Side-chain choices in a minibinder for a transcriptional regulator

The site on this transcriptional regulator posed a problem of mixed chemistry. Aromatic and aliphatic side chains lay among charged and polar ones, across helices and loops near both ends of the chain. A binder must cover such a surface while giving any polar group it buries a substitute for water.

Target sequence: MLWYEIISEEERKTYIKRIEFHLRNWKNYKAAVLNLERRMEKEQKNGLAVKERNAEYRIDAEKRLYQFLLDSMETAVSELDELERKLVECRYIHNWSMGKCAMEIGYSEKTLFLMKKSLLDKLLVSLAAITNI

Starting binder, 80 residues long: SKKEADARLEKFLLGAIRGLKRLIRIFQAELKQALKDYKKAGGAKRAKIKREIDFHKTAIRRLKAAVEIMEDVVKIIRLT

Folding the sequences together gives this model.
């Protein structure tokens, strides 16, 4: 039995919303990692005082969390078929409406809705680890 | 303020850790059942159950990694 079949429908919907949030923020997480890397470089140039060392620890911890989210999403998307990956890109990365996604991909909006439902169930399986982040 | 922001982040992370640990228990129970079913299965059923076993093992590893990262962040907040 799949784990999301065991939990309540309310919890399942919450976890789907969390996954959708992460997909929409994929580019923001990439930008955050780059910003954290620049901040780490600045802290290392400021020396090894206790305050600067604490800042390095916090930057590293935050970067590890964003990198885990990015790696999780990349792995999960790599397991999708080509059409599903295109839907993720159009719907969540570009943040297009379902209507615009339908025009760009070349399917009816009804067909894409069904594909999206199936896609999110697959992602509940592959992204279980980020449903509570 | 930093203190207020840290308190909110710690509360969020502790809640997330509890949720992830609950999922680990669910996945561990499903893995235990799948291992029992695998011993009894043959043919195509055996291959299906093997994929279920592999899925649950991978999912548990990823859940534990997330917990570890969040616990580390909580420790850093408390120490700094």
């Amino acid at each position: 039995m799949l784990w999301y079949e065991i939990i309540s429908e309310e919890e399942r919907k919450t976890y789907i919303k969390r996954i959708e949030f992460h997909l929409r923020n994929w580019k923001n997480y990439k930008a955050a990692v780059l910003n954290l890397e620049r901040r780490m470089e600045k802290e290392q140039k400021n020396g090894l005082a206790v305050k600067e060392r604490n800042a390095e620890y916090r930057i590293d911890a935050e970067k590890r969390l964003y990198q885990f989210l990015l790696d999780s999403m990349e792995t999960a998307v790599s397991e999708l078929d080509e059409l599903e990956r295109k839907l993720v890109e159009c719907r969540y990365i570009h943040n297009w409406s379902m209507g615009k996604c339908a025009m760009e991909i070349g399917y009816s909006e009804k067909t894409l809705f069904l594909m999206k439902k199936s896609l999110l169930d697959k992602l509940l399986v592959s992204l279980a680890a980020i449903t509570n982040i | 303020s930093k203190k207020e922001a840290d308190a909110r982040l710690e509360k969020f992370l502790l809640g997330a850790i509890r949720g992830l640990k609950r999922l680990i228990r669910i996945f561990q129970a499903e893995l235990k059942q799948a291992l029992k079913d695998y011993k009894k299965a043959g043919g195509a059923k055996r291959a299906k159950i093997k994929r279920e076993i592999d899925f649950h093992k991978t999912a548990i590893r990823r859940l534990k990694a997330a917990v570890e990262i969040m616990e580390d962040v909580v420790k850093i907040i408390r120490l700094t």

Every structure and binding outcome here came from computation, not measurement. Each step mutated the template, meaning the best design up to that point. All mutations were in the binder, which met the target with two helices.

Step 1. I69→M changed a second-helix isoleucine that rested against the target's R64, L65 and F68. The variant was predicted to bind about as well, and the template stayed. Methionine kept L65 and F68 but left R64, suggesting that another flexible hydrocarbon-like side chain could cover the nonpolar part of this patch.

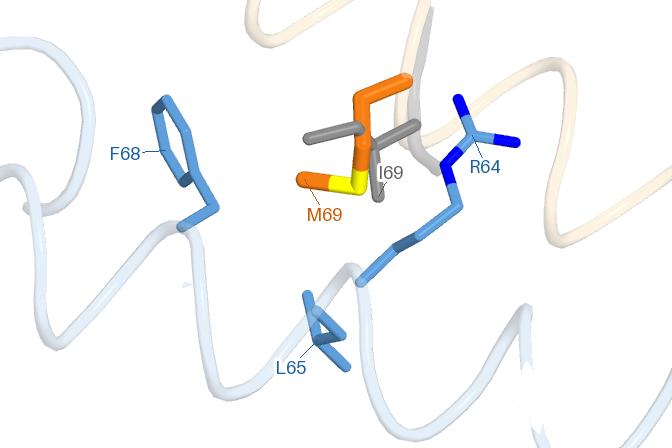
I69→M beside target R64, L65 and F68, with the old side chain gray, the new one orange and target residues blue. Throughout, dashed lines are the polar contacts of just the one model drawn; the description keeps to bonds found in a majority of the models.

Step 2. F27→Q replaced a first-helix ring lying against target W3 and A128. Predicted binding hardly changed, and the mutation was not kept. Glutamine only grazed W3, but new contacts elsewhere, including binder L63 with target A128, may have compensated.

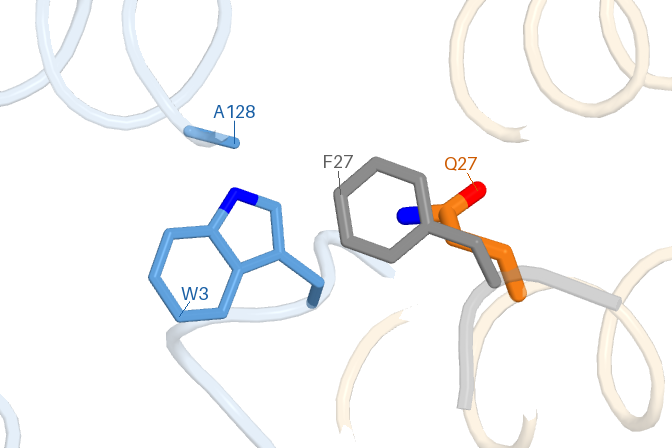
F27→Q with target W3 and A128.

Step 3. A16→D + F55→W + R62→F spanned both helices. Binder F55 sat against target V125, while A16 just reached target N132 and R62 skimmed target F68 and A129. This combination was predicted to bind far worse and was dropped. It could not be placed reliably on the target, so no contacts were available to assign blame.

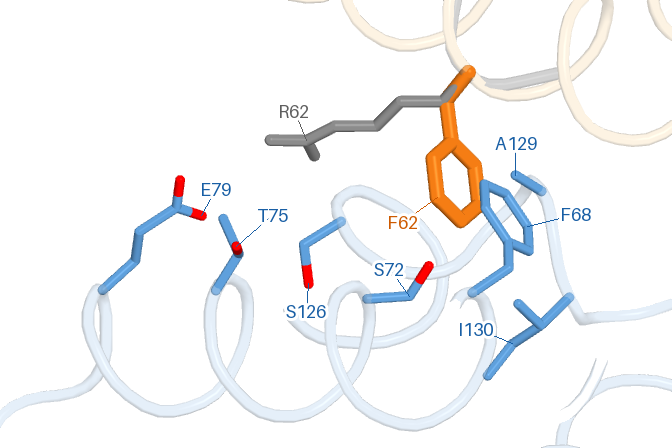
R62→F, with the variant laid onto the template's pose, near target F68, S72, E79 and A129.

Step 4. In D6→H + R62→K + I76→W, the old aspartate formed a salt bridge with target R58, the arginine brushed target F68 and A129, and the isoleucine leaned on target Y57 and R58. The variant was predicted to bind far worse and was discarded. Histidine and lysine made only glancing contacts, and tryptophan lay on target Y57 and A61. Weaker engagement of R58 was a plausible cause, though no mutation was tested alone.

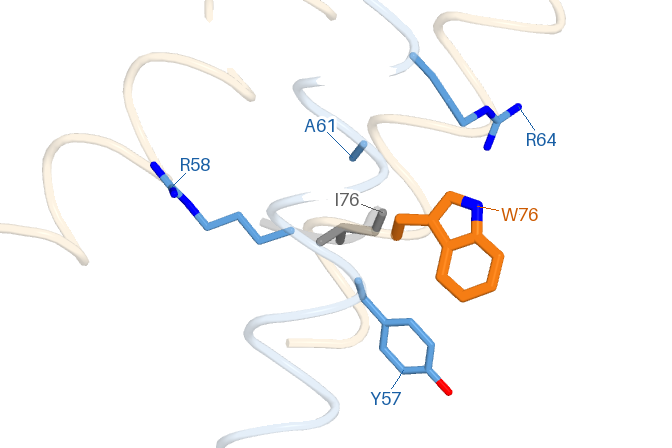
I76→W among target Y57, R58, A61 and R64.

Step 5. R22→G removed a first-helix side chain that formed a salt bridge with target E11. With this one change, the design was predicted to bind far worse, so arginine stayed. No dependable binding arrangement emerged. The lost charge pair may have mattered, as may glycine's tendency to destabilize helices.

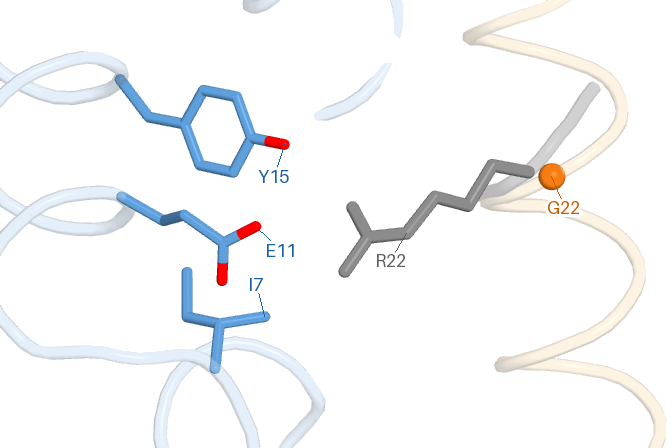
R22→G near target I7, E11 and Y15.

Step 6. A16→R + L63→I + I69→F altered an alanine at the edge of target N132, a leucine against target A129, and the isoleucine on target R64, L65 and F68. The result was predicted to bind far worse and was set aside. Its position on the target was uncertain, so crowding by the larger arginine or phenylalanine remained only a guess.

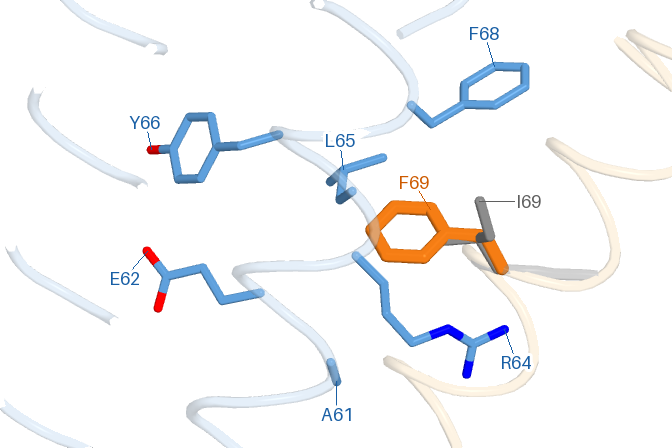
I69→F, with the variant overlaid on the template's pose, beside target R64, L65 and F68.

Step 7. A65→E lengthened a second-helix residue that scarcely reached target F68. The variant was predicted to bind far better and became the template. Glutamate now lay against the F68 ring. Its charge sits beyond two methylene groups, so it may have offered the ring a nonpolar surface while keeping its tip in water.

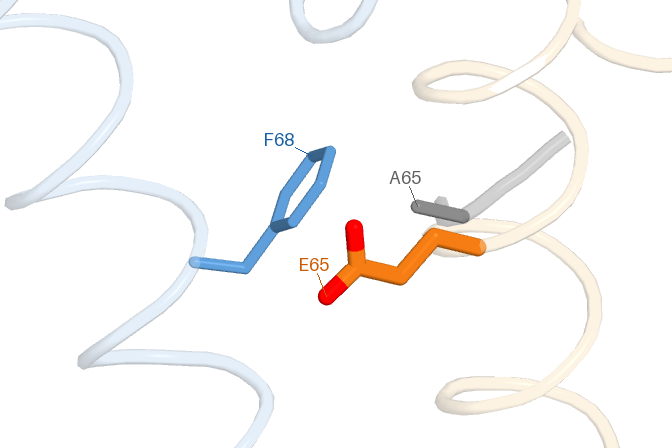
A65→E next to target F68.

Step 8. L63→V shortened the second-helix leucine that contacted target A129. Predicted binding was essentially unchanged, and leucine remained. Valine still reached A129, which probably explained the tolerance.

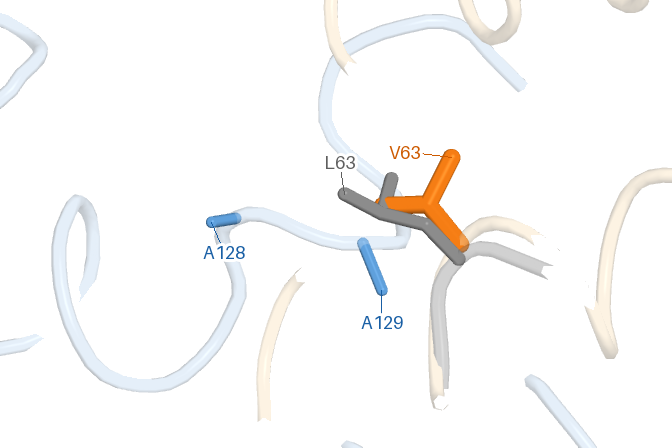
L63→V with target A128 and A129.

Step 9. F27→Y added a hydroxyl to the ring contacting target W3 and A128. This design was predicted to bind far worse and was not retained. Tyrosine touched W3 and hydrogen-bonded to it, but lost A128. Accommodating the hydroxyl may have shifted the rigid ring unfavorably; losing A128 was an incomplete explanation, since glutamine had lost it too.

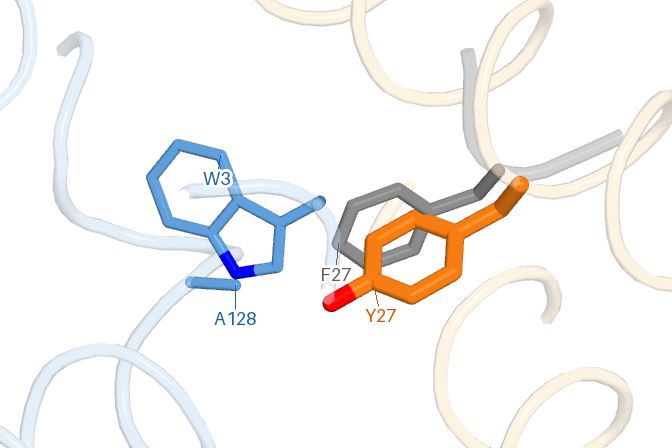
F27→Y beside target W3 and A128.

Step 10. F27→N exchanged the same ring, still against target W3 and A128, for a short amide. The variant was predicted to bind worse, so phenylalanine stayed. Asparagine contacted only W3. It generally suits helices less well than glutamine, which might explain their different outcomes, although glutamine was tested on an earlier template.

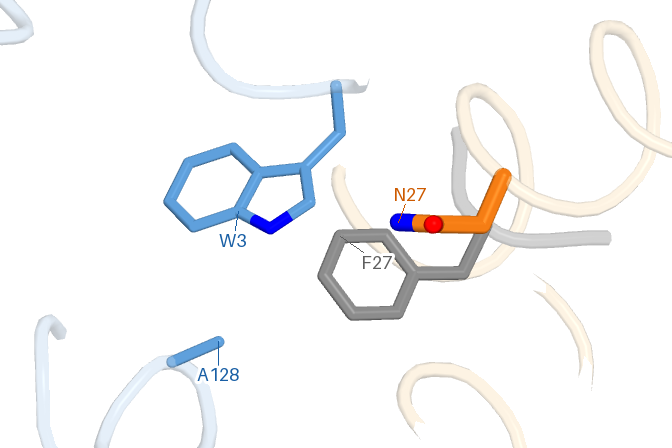
F27→N near target W3 and A128.

Step 11. I69→E put an acid where isoleucine met target R64, L65 and F68. It was predicted to bind far worse and was rejected. Glutamate gained a salt bridge with R64 but left L65 and F68, and binder E65 also lost its contact with F68. Given that methionine had been tolerated, the charge pair apparently could not repay the lost nonpolar coverage.

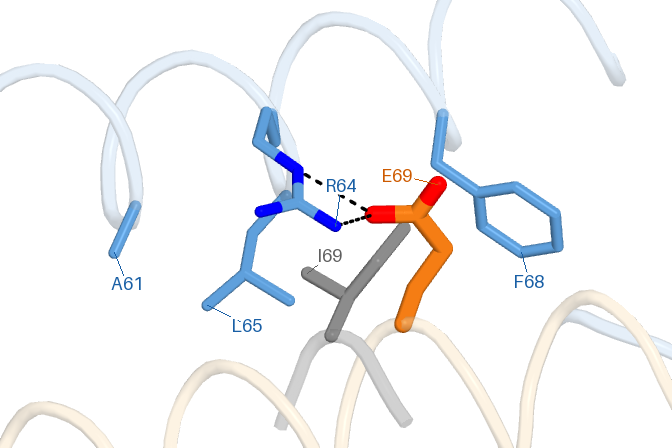
I69→E among target A61, R64, L65 and F68.

Step 12. L20→D put an acid in place of a first-helix leucine resting on target N132. Predicted to bind better, this variant became the template, carrying A65→E with it. Aspartate hydrogen-bonded to N132, as did the backbone of binder G19. The amide in this target loop seemed better served by polar partners than by a hydrocarbon.

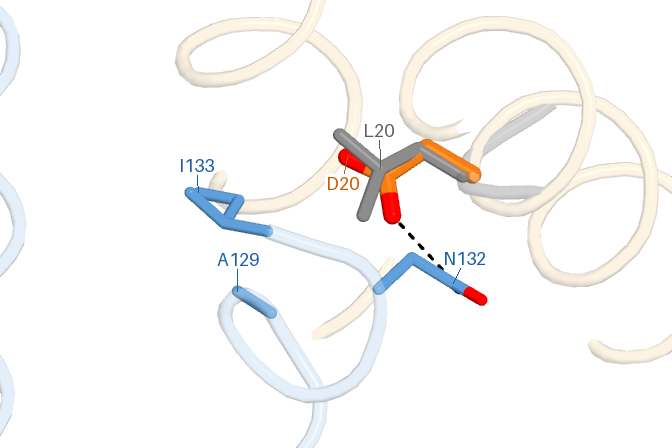
L20→D with target A129, N132 and I133.

Step 13. E30→L + F55→I + I76→S changed a glutamate on target I6, a phenylalanine then touching target W3 and V125, and an isoleucine against target N54, Y57 and R58. The design was predicted to bind better, and all three mutations entered the template. Leucine contacted target M1, W3 and I6, isoleucine kept V125, and serine kept Y57 and R58. Binder H56 gained a hydrogen bond to the target's M1 backbone, and binder D72 gained one to Y57. Broader nonpolar coverage or extra room around Y57 could have helped, but the credit belonged to the set.

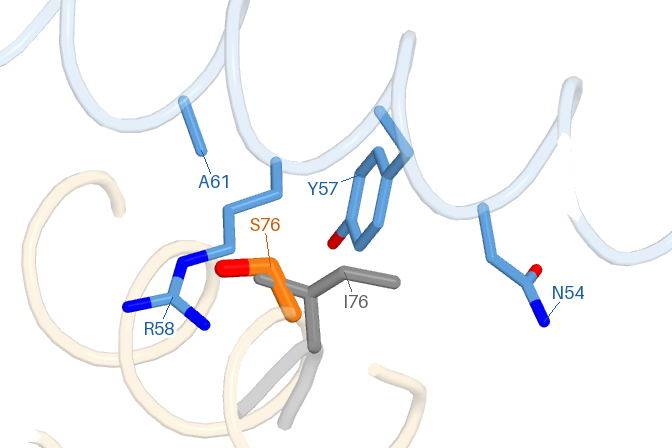
I76→S beside target N54, Y57, R58 and A61.

Step 14. E52→D shortened a second-helix acid that hydrogen-bonded to the backbone of target M1. The variant was predicted to bind similarly and was not adopted. Aspartate made the same bond, so either length appeared sufficient.

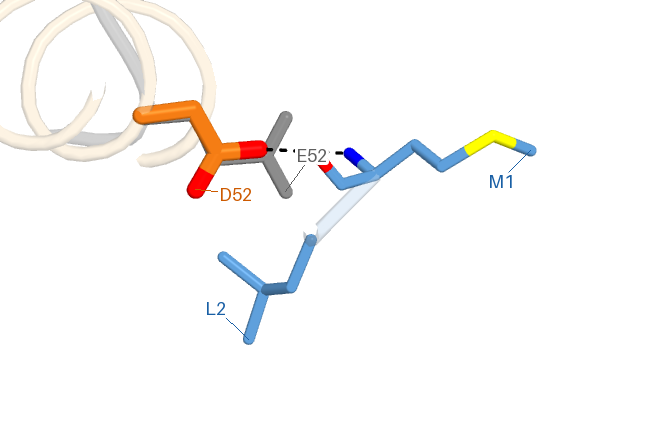
E52→D near target M1 and L2.

Step 15. D20→N + K75→L + S76→G replaced the aspartate bonded to target N132, a lysine on target Y57, and the serine against target Y57 and R58. Predicted binding stayed level, leaving the template in place. Asparagine bonded to N132 and to the target's A129 backbone, leucine kept Y57, and glycine made only faint contact. Either each change was mild or gains and losses cancelled.

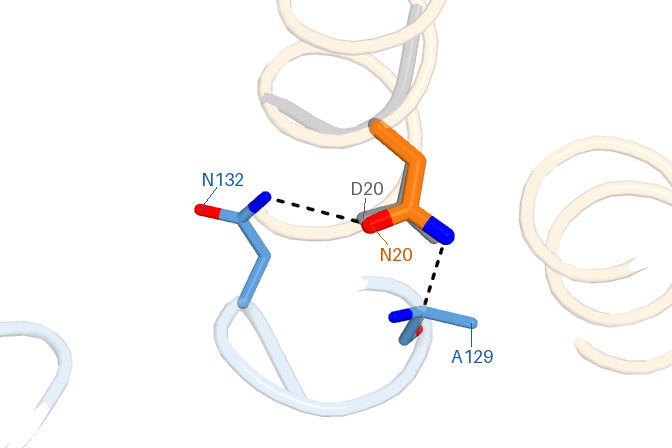
D20→N with target A129 and N132.

Step 16. D72→Q neutralized a second-helix aspartate that lay against target Y57 and R64, with a hydrogen bond to the former and a salt bridge to the latter. It was predicted to bind about equally well, and aspartate stayed. Glutamine made just a hydrogen bond to R64, suggesting that a neutral polar partner could stand in for the charge.

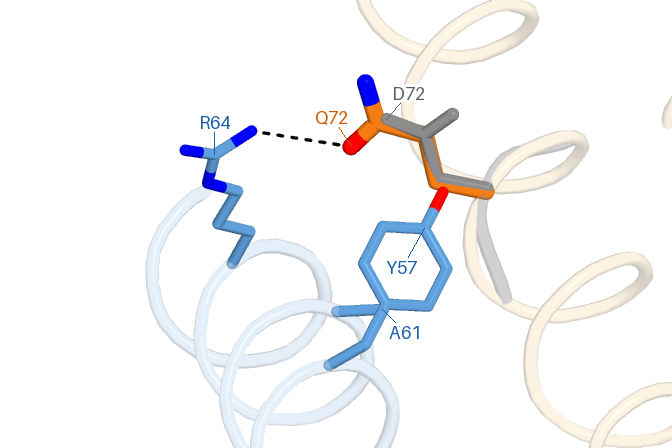
D72→Q beside target Y57, A61 and R64.

Step 17. D20→W + F27→H + M70→Y changed the aspartate bonded to target N132, the ring on target W3 and A128, and a methionine on target I133. The combination was predicted to bind far worse and went no further. Tryptophan covered target A129 and N132 without the hydrogen bond, histidine held only W3, and tyrosine touched target L65 and I133. The missing bond, the more polar ring at binder position 27 or the added bulk could each have contributed.

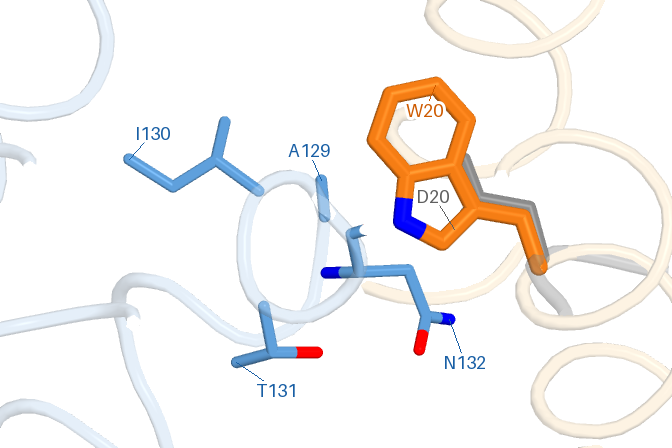
D20→W among target A129, I130, T131 and N132.

Step 18. F12→Y added a hydroxyl to a first-helix ring resting on target I133. No appreciable change in binding was predicted, and phenylalanine remained. Tyrosine kept I133 and hydrogen-bonded to target R18, perhaps merely replacing bonds that both groups would otherwise make with water.

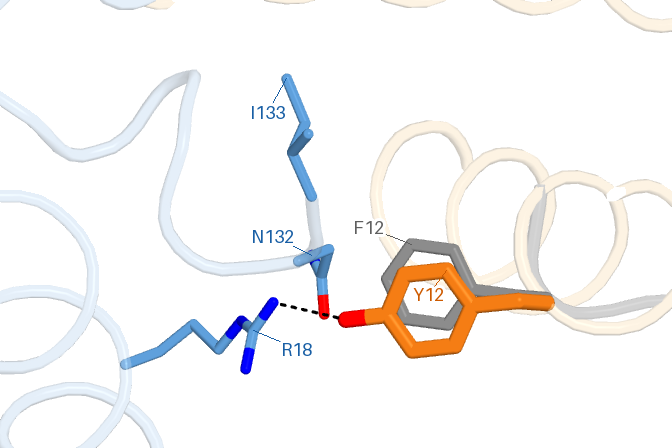
F12→Y near target R18, N132 and I133.

Step 19. G19→Q gave a side chain to the first-helix glycine whose backbone bonded to target N132. The variant was predicted to bind much like the template and was not kept. Glutamine lay against N132 in place of that bond, apparently an even trade.

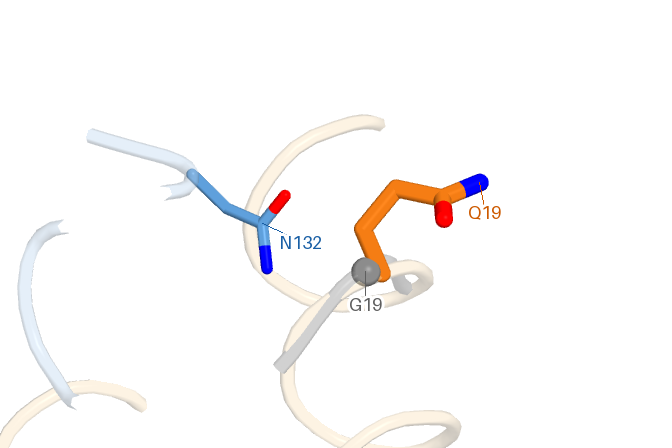
G19→Q next to target N132.

The best design overall was the template from step 13. It carried L20→D + E30→L + F55→I + A65→E + I76→S and was predicted to bind far better than the start, with a confidently modelled interface.

Final binder sequence: SKKEADARLEKFLLGAIRGDKRLIRIFQALLKQALKDYKKAGGAKRAKIKREIDIHKTAIRRLKEAVEIMEDVVKSIRLT

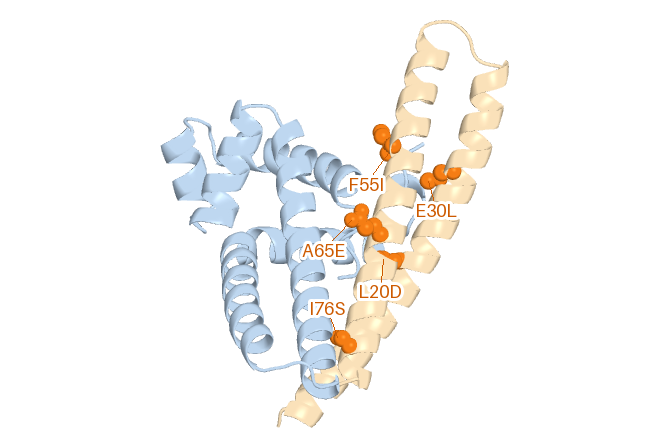
The final complex, with the target pale blue, the binder pale orange and side chains that differ from the start as orange spheres.

The predictions favored nonpolar coverage of the target's L65 and F68. That meant isoleucine or methionine at binder position 69, with glutamate at binder position 65 reaching along F68. Around target W3, they favored keeping binder F27, although glutamine was tolerated in the starting design. Binder L30 and I55, like the more distant S76, were supported only as a group, while leucine or valine at binder position 63 served target A129.

Among polar contacts, the predictions favored binder R22 opposite target E11 and a small hydrogen-bonding residue at binder position 20 opposite target N132. Binder position 52 accepted either acid, and 72 accepted aspartate or glutamine. They argued against glycine at binder position 22, tyrosine or asparagine at 27, and glutamate at 69, and every combination that introduced a bulky aromatic residue fared poorly. A new hydrogen bond or salt bridge did not ensure better predicted binding, particularly where it came at the cost of nonpolar contact.